Mutating a minibinder against the septation protein SpoVG

The chemical problem at this site was one of mixed character. The target, the septation protein SpoVG from a Parcubacteria group organism (possibly a single domain of it), presented helix and loop segments in which hydrophobic side chains lay close to both acidic and basic ones. A binder to such a surface has to cover the nonpolar patches without stranding the neighbouring polar groups away from water.

Target sequence: MDIEKIEIKVKIIEEKKLKAIITINFGDFVIKGFRVAESEYPNERGDKLWITPPSYRDGSGRYHPIFFMPDKELWEQLKKKMWDEYYRQLNEYHKKRFDLTDDNIPIIN

Starting binder, a 69-residue miniprotein: QPPYERYPLPGRPDDATISLDFKDGRALIQIRSNRRPEPGTRRYLAKSEGMSLEEIRRVADHLARVFLQ

This is the structural model for those sequences.
Amino acid sequence: MDIEKIEIKVKIIEEKKLKAIITINFGDFVIKGFRVAESEYPNERGDKLWITPPSYRDGSGRYHPIFFMPDKELWEQLKKKMWDEYYRQLNEYHKKRFDLTDDNIPIIN
Amino acid sequence: QPPYERYPLPGRPDDATISLDFKDGRALIQIRSNRRPEPGTRRYLAKSEGMSLEEIRRVADHLARVFLQ
């Protein structure tokens, strides 16, 4: 698997618990339903956020992941790619929503 | 009159301080790093009209974390 060729699409949600939905394009197929959600533990960037794979809920209420990557090193690389794209899109989301400008603002006493 | 406030970055109080100054439907967000004295300050002007204080704090906290990376 060539991680460099995988495309990550992030849709920013910015709700209380659910921050984003992630779609992964592997080329010949696409997996939807990865989520960025509030967590009690910090991620590798220091934010209390976590990526959960898509899951289904059975008739007894248990959740079963429908995506599993046995190669831990590839999984960590894929997660890094997802986090990189999440933060890039979050920055664009904030720029648009708050009409942000930077570094050229006079100092306010 | 819009509030002014200054607070340490939540979760990383020794690393940065955030100042918010509200005027004319805008917020001046100033981030002062305690870990990066040069350049130790980053400033943003944000639309604040129609936004809650919580929303403005949230974007300011995010900007501070990006600055500290």
């Amino acid at each position: 698997m060539d991680i460099e060729k995988i495309e990550i699409k992030v849709k920013i949600i910015e709700e209380k618990k659910l921050k984003a939905i992630i779609t992964i394009n592997f080329g010949d197929f696409v997996i939807k339903g990865f989520r960025v959600a509030e967590s009690e533990y910090p991620n590798e960037r220091g934010d209390k956020l976590w990526i959960t794979p898509p899951s289904y809920r059975d008739g007894s209420g248990r959740y079963h992941p429908i995506f599993f990557m046995p190669d831990k090193e590839l999984w960590e690389q894929l997660k890094k790619k997802m986090w990189d794209e999440y933060y890039r899109q979050l920055n664009e989301y904030h720029k648009k929503r708050f009409d942000l400008t930077d570094d050229n603002i006079p100092i306010i006493n | 009159q819009p509030p002014y406030e200054r607070y340490p970055l939540p979760g990383r109080p020794d690393d940065a301080t955030i100042s918010l100054d509200f005027k004319d439907g805008r917020a001046l967000i100033q981030i002062r790093s305690n870990r990066r004295p040069e350049p130790g300050t980053r400033r943003y002007l944000a639309k604040s009209e129609g936004m809650s204080l919580e929303e403005i704090r949230r974007v300011a906290d995010h900007l501070a974390r990006v600055f500290l990376q």

All structures and effects described here were computed by a predictive model, and none was measured. Each variant carried one mutation in the binder and was compared with the reference, meaning the best design up to that point. The first reference was the starting design, which the model could not place on the target with confidence.

1. T41I replaced a small hydroxyl-bearing side chain in the binder's fourth strand with a larger, wholly nonpolar one. With the reference unplaced, T41 had no assignable target contacts. Variant T41I behaved in the prediction as a compromised binder and was set aside. It also lacked a dependable pose, so no contact could account for the decline. Both residues are beta-branched and generally suit a strand, which made a simple loss of strand preference an unlikely cause.

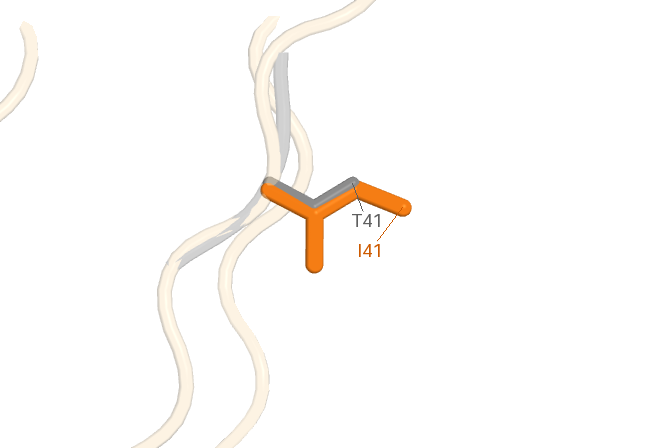
T41I, with the old binder laid onto the new pose and no target residue near enough to draw; close-ups show the old side chain in gray, the new one in orange and target residues in blue. Throughout, dashed lines are the polar contacts of just the one model drawn; the text goes by what most predictions agree on, which may be fewer bonds.

2. L28F put an aromatic ring in place of a leucine in the binder's third strand, where no target partner could yet be identified. For the L28F variant, the interface was predicted to be weaker, and leucine was retained. The placement remained uncertain. Phenylalanine is bulkier and flatter than leucine and may have fitted less well, but there were no reliable contacts against which to check that idea.

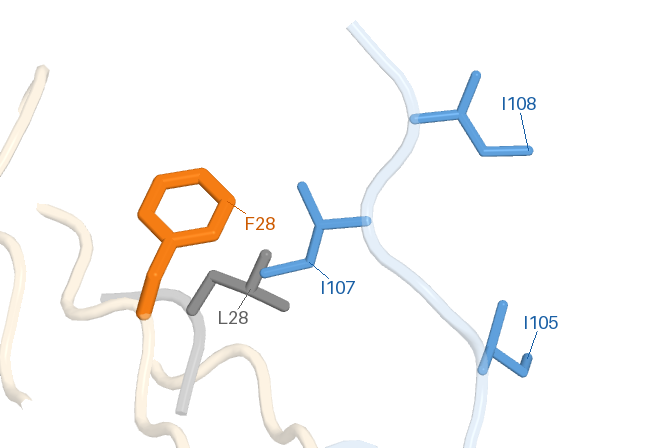
L28F, shown with target residues I105, I107 and I108.

3. R58Y exchanged a positive charge on the binder's helix for a neutral aromatic side chain. The partners of R58 were unknown at this stage. The R58Y variant brought no predicted gain and no loss, so the reference stood. Tyrosine did not settle the binder on the target, and a tie between two uncertain complexes said little about what this position preferred.

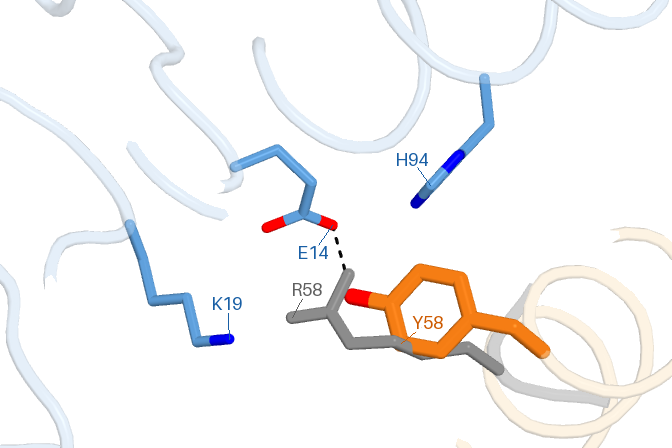
R58Y, shown with target residues E14, K19 and H94.

4. R42Y made the same substitution in the binder's fourth strand, again at an arginine with no established contacts. Variant R42Y was modelled as a poorer binder and was not carried forward. No convincing pose emerged. Losing a positive charge could matter against a target with acidic loops, although these structures could not show it.

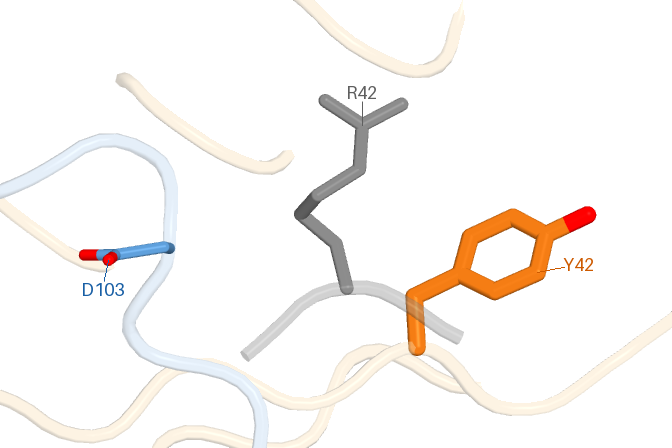
R42Y, shown with target residue D103.

5. M51L swapped a flexible methionine for a branched leucine in the binder loop leading into the helix. What M51 touched could not be determined. For the M51L variant, computed binding was worse, and methionine stayed. This complex was also too uncertain to interpret, leaving no structural explanation for the cost of so conservative a change.

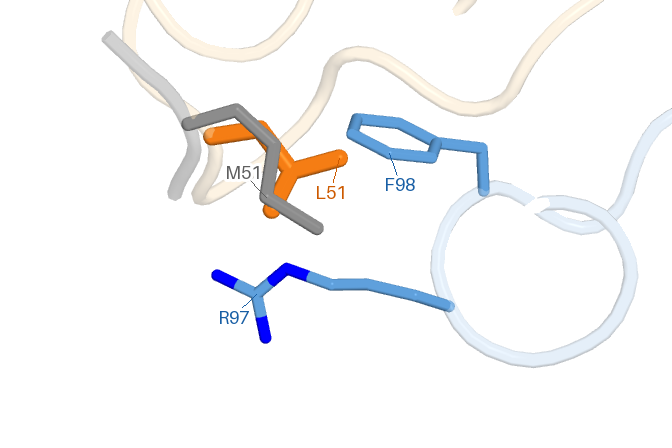
M51L, shown with target residues R97 and F98.

6. H62E replaced a histidine on the binder's helix with a negatively charged glutamate. Like the rest of the starting design, H62 had no trustworthy contacts. The H62E variant was a keeper: it was predicted to bind far better and became the reference. The binder now took up a defined position, with E62 lying against L90 and H94 of the target helix and hydrogen bonding to H94. Glutamate probably suited this spot because its methylene groups could rest on the leucine while its carboxylate accepted a hydrogen bond from the histidine. The size of the effect may have reflected the whole interface falling into place around that contact.

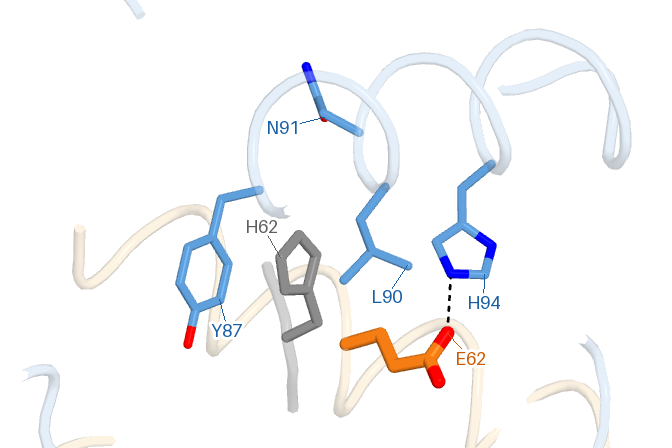
H62E, shown with target residues Y87, L90, N91 and H94.

7. T41I was tested again, this time on the H62E reference, in which T41 made no consistent contact with the target. Variant T41I behaved as a binder equivalent to the reference in the prediction and was not adopted. I41 only grazed target N104, so the extra nonpolar surface apparently had little to bury itself against. The same mutation had been unfavorable in the starting design, a reminder that a comparison between unplaced binders need not hold once a pose is established.

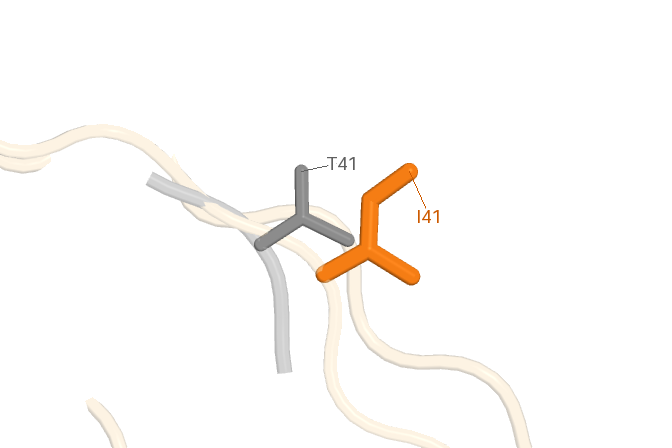
T41I on the H62E background, with no target residue near enough to draw.

8. R43A cut a long, charged side chain in the binder's fourth strand back to a methyl group. R43 had rested against target I105, and its backbone had hydrogen bonded to that of target D103. For the R43A variant, the interface was predicted to bind about as well as before, and arginine was kept. A43 still touched I105, but the bond to D103 was gone. Elsewhere, binder Q30 came into contact with target I108, and binder K47 formed a backbone hydrogen bond with target F98. These gains may have offset the loss, and the arginine's charge seemed dispensable in this background.

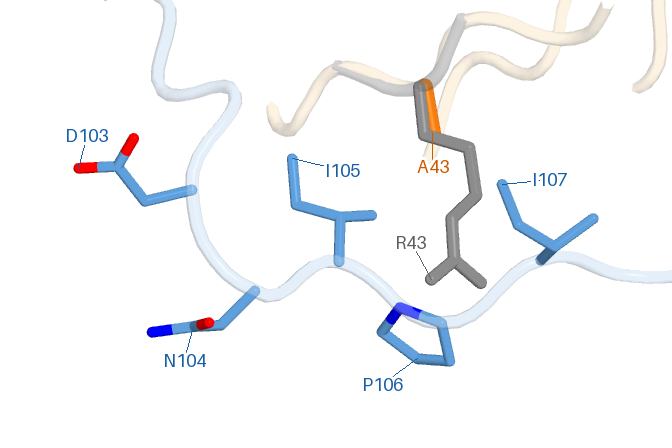
R43A, shown with target residues D103, N104, I105, P106 and I107.

9. G40A added a methyl group to a glycine in the binder's fourth strand that had no lasting contact with the target. The G40A variant was kept, with better predicted binding, and the reference now carried both H62E and G40A. A40 did not engage the target either, so its contacts did not explain the gain. Alanine allows fewer backbone conformations than glycine, and it may have steadied a strand whose later residues lay along the target.

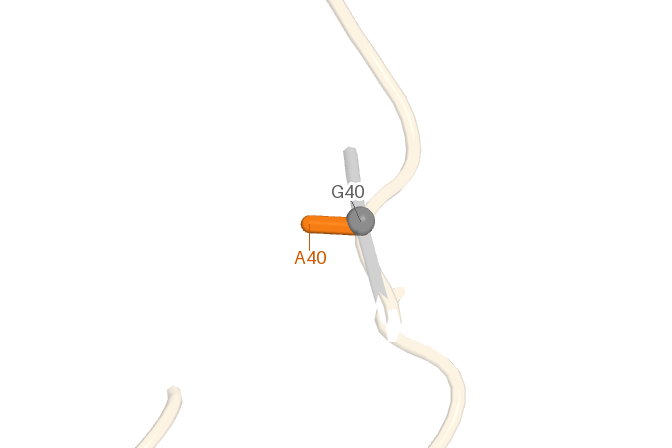
G40A, with no target residue near enough to draw.

10. Y44H substituted a smaller, more polar ring in the same binder strand. Y44 had been packed against target L100 and D102. Variant Y44H was computed to be a severely compromised binder and was discarded. H44 made a hydrogen bond to D102 but no longer covered L100. In addition, binder R58 lost a salt bridge with target E14, and binder E62 sat close to that same glutamate, bringing like charges together. A likely reading was that an exposed hydrogen bond could not repay the lost hydrophobic packing, and that a shift in the pose added an electrostatic penalty.

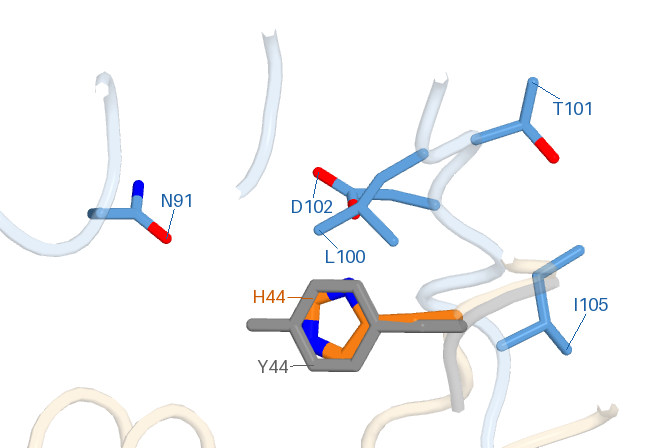
Y44H, shown with target residues N91, L100, T101, D102 and I105.

11. R43M offered a long but uncharged side chain at binder position 43. In the current reference, R43 lay against target I105 and I107. For the R43M variant, predicted binding was far worse, and the mutation was rejected. The model could no longer place the binder reliably. The contacts did not explain this, since methionine would ordinarily suit a pair of isoleucines. Loss of charge alone was also an incomplete answer, because alanine had been tolerated here, although that test preceded G40A.

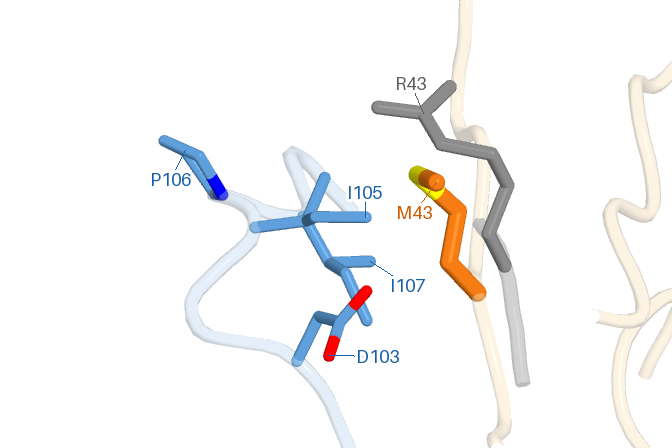
R43M, shown with target residues D103, I105, P106 and I107.

12. Q30E turned a neutral amide in the binder's third strand into a carboxylate of nearly the same shape. Q30 had no persistent target contact in the reference. The Q30E variant was dropped, as it was predicted to bind worse. E30 likewise stayed clear of the target, and the backbone hydrogen bond between binder R43 and target D103 reappeared, so the contacts gave no reason for the decline. Longer-range repulsion from the target's aspartate-rich tail was one possibility.

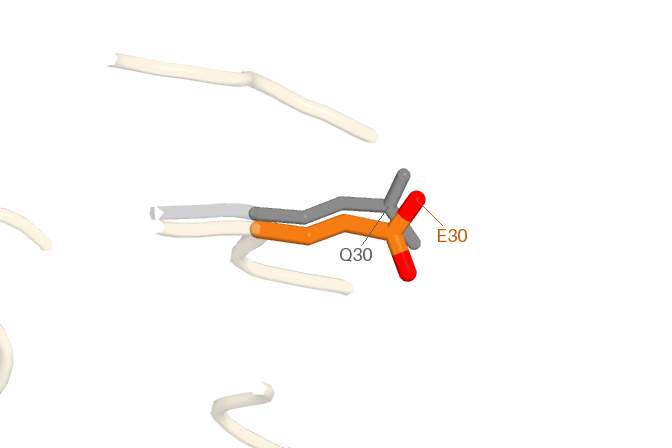
Q30E, with no target residue near enough to draw.

13. R12W placed a bulky indole in a binder loop. R12 had formed a salt bridge with target D47, packed against target G46 and D47, and donated a hydrogen bond to the backbone of target R45. Variant R12W behaved as a much weaker binder in the prediction and was not kept. Its pose became uncertain. Tryptophan has neither the positive charge nor the flexible reach of arginine, and it probably could not satisfy a target loop presenting a carboxylate and backbone carbonyls.

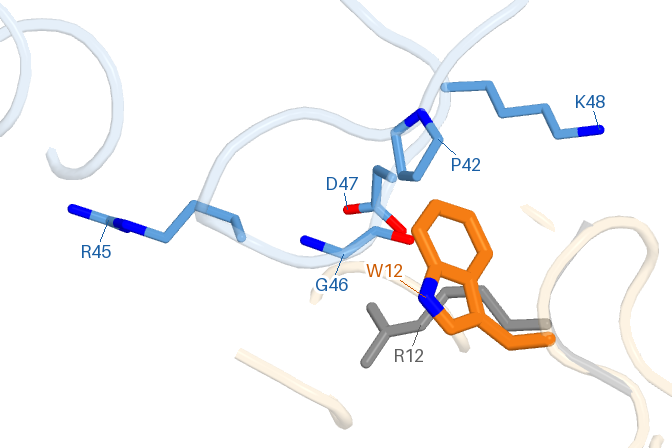
R12W, with the variant laid onto the earlier design's pose and target residues P42, R45, G46, D47 and K48 drawn.

14. R12N tried a short, neutral, polar residue in place of the same binder arginine, which bridged target R45, G46 and D47. For the R12N variant, the interface was expected to bind far more weakly, so R12 remained. N12 hydrogen bonded to the backbone of target G46, but the salt bridge and the packing disappeared. With a large aromatic and a small amide both unfavorable, the simplest inference was that this position needed length and positive charge, and that hydrogen bonding alone was insufficient.

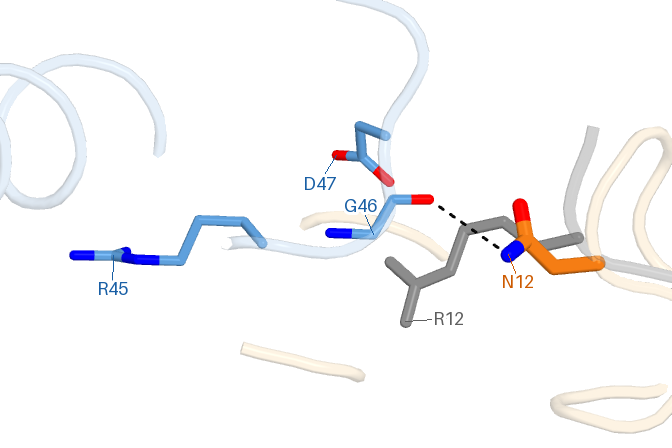
R12N, shown with target residues R45, G46 and D47.

15. L63I moved the branch point of a hydrophobic side chain on the binder's helix without changing its size. L63 had packed against target H94 and L100. The L63I variant was a keeper, with improved predicted binding, and joined H62E and G40A in the reference. I63 touched the same target residues, and the differences appeared around it. Binder R42 gained a salt bridge with target D102, while binder K47 packed on target F98 and hydrogen bonded to its backbone. Binder R58 gave up its salt bridge with target E14, and binder V59 left target H94. The altered shape probably reseated the binder a little, favoring contact between its fourth strand and the target's tail.

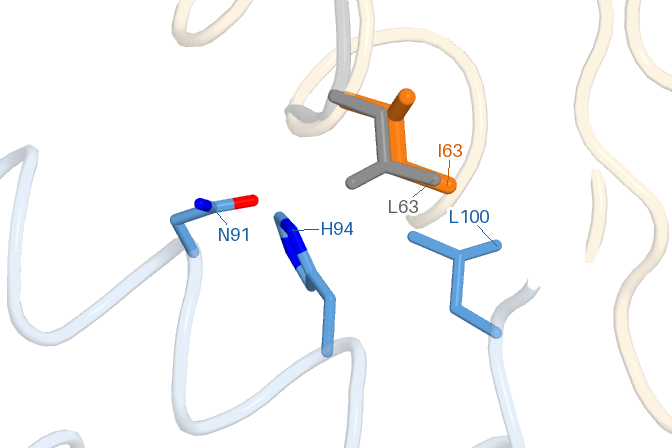
L63I, shown with target residues N91, H94 and L100.

16. V66Q introduced a longer, polar side chain near the end of the binder's helix, where V66 had been nestled against target L90 and N91. Variant V66Q was modelled as a heavily compromised binder, and valine was retained. No confident placement survived. Glutamine is generally comfortable in a helix, so the likelier cause was the loss of a compact nonpolar contact with L90, perhaps compounded by crowding from the amide.

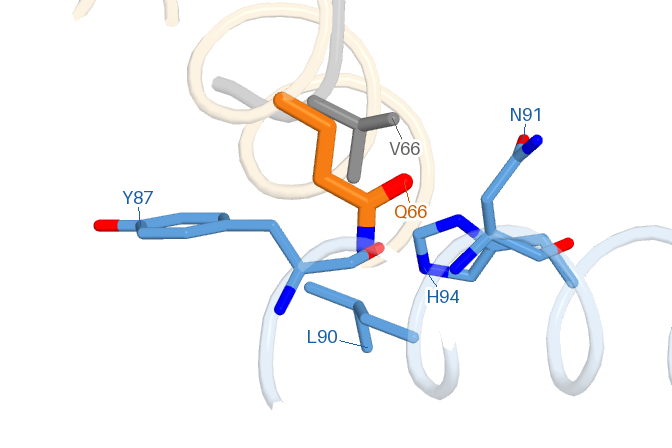
V66Q, with the variant laid onto the earlier design's pose and target residues Y87, L90, N91 and H94 drawn.

17. V66P replaced the same binder valine, the partner of target L90 and N91, with a proline of similar size. The V66P variant was dropped, with far worse predicted binding. Here too the pose was unreliable. Proline lacks the backbone NH needed for helical hydrogen bonding and may have distorted the end of the helix. Both substitutions at this position were consistent with a need for a small hydrophobic side chain held against the target by a regular helix.

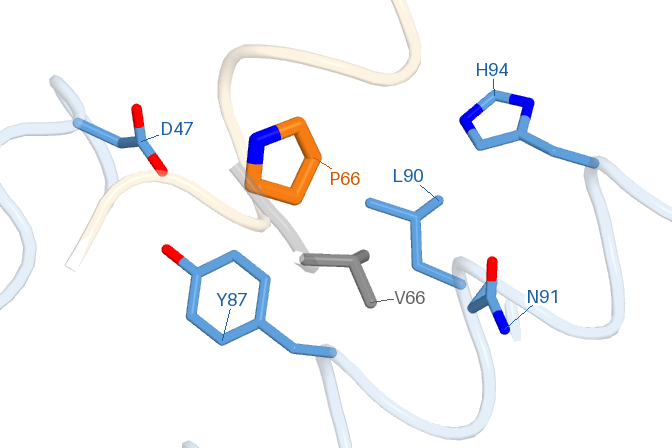
V66P, shown with target residues D47, Y87, L90, N91 and H94.

The best design overall carried G40A, H62E and L63I. It was predicted to bind far better than the starting design, and its modelled interface was confident.

Final binder sequence: QPPYERYPLPGRPDDATISLDFKDGRALIQIRSNRRPEPATRRYLAKSEGMSLEEIRRVADEIARVFLQ

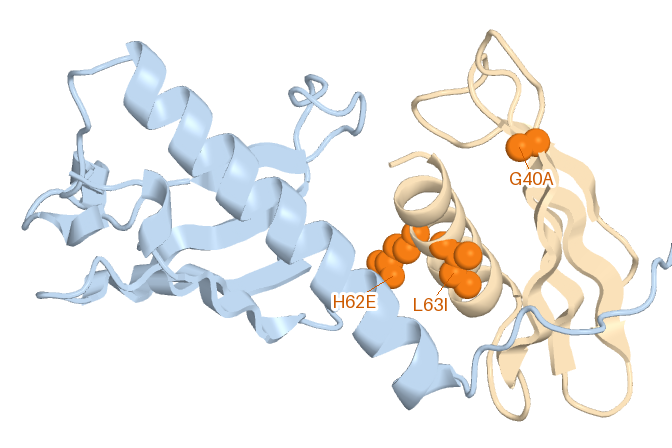
The whole final complex, with the target in pale blue, the binder in pale orange and the side chains that differ from the start as orange spheres.

The predictions favored a binder that engaged three parts of this target. On the target helix, they favored glutamate at binder position 62 to pair with H94, isoleucine over leucine at 63 against H94 and L100, and a compact hydrophobe at 66 against L90 and N91. At the target's R45 to D47 loop, they favored a long, positive side chain at binder position 12. Binder R65 also formed a salt bridge with D47 in the final model, though it was never varied.

Along the target's tail, the predictions favored tyrosine at binder position 44 to cover L100, and alanine over glycine at 40, away from direct contact. The final model also paired binder R42 with target D102, joined the backbones of binder L45 and K47 to target T101 and F98, and packed binder M51 and V59 on F98. Binder L28 and R43 covered the isoleucines near the target's end. The changes to avoid, as computed, were removing the arginine at binder position 12, using a smaller polar ring at 44, and placing glutamine or proline at 66. Methionine at 43 and an added negative charge at 30 were also disfavored, for reasons the contacts left open.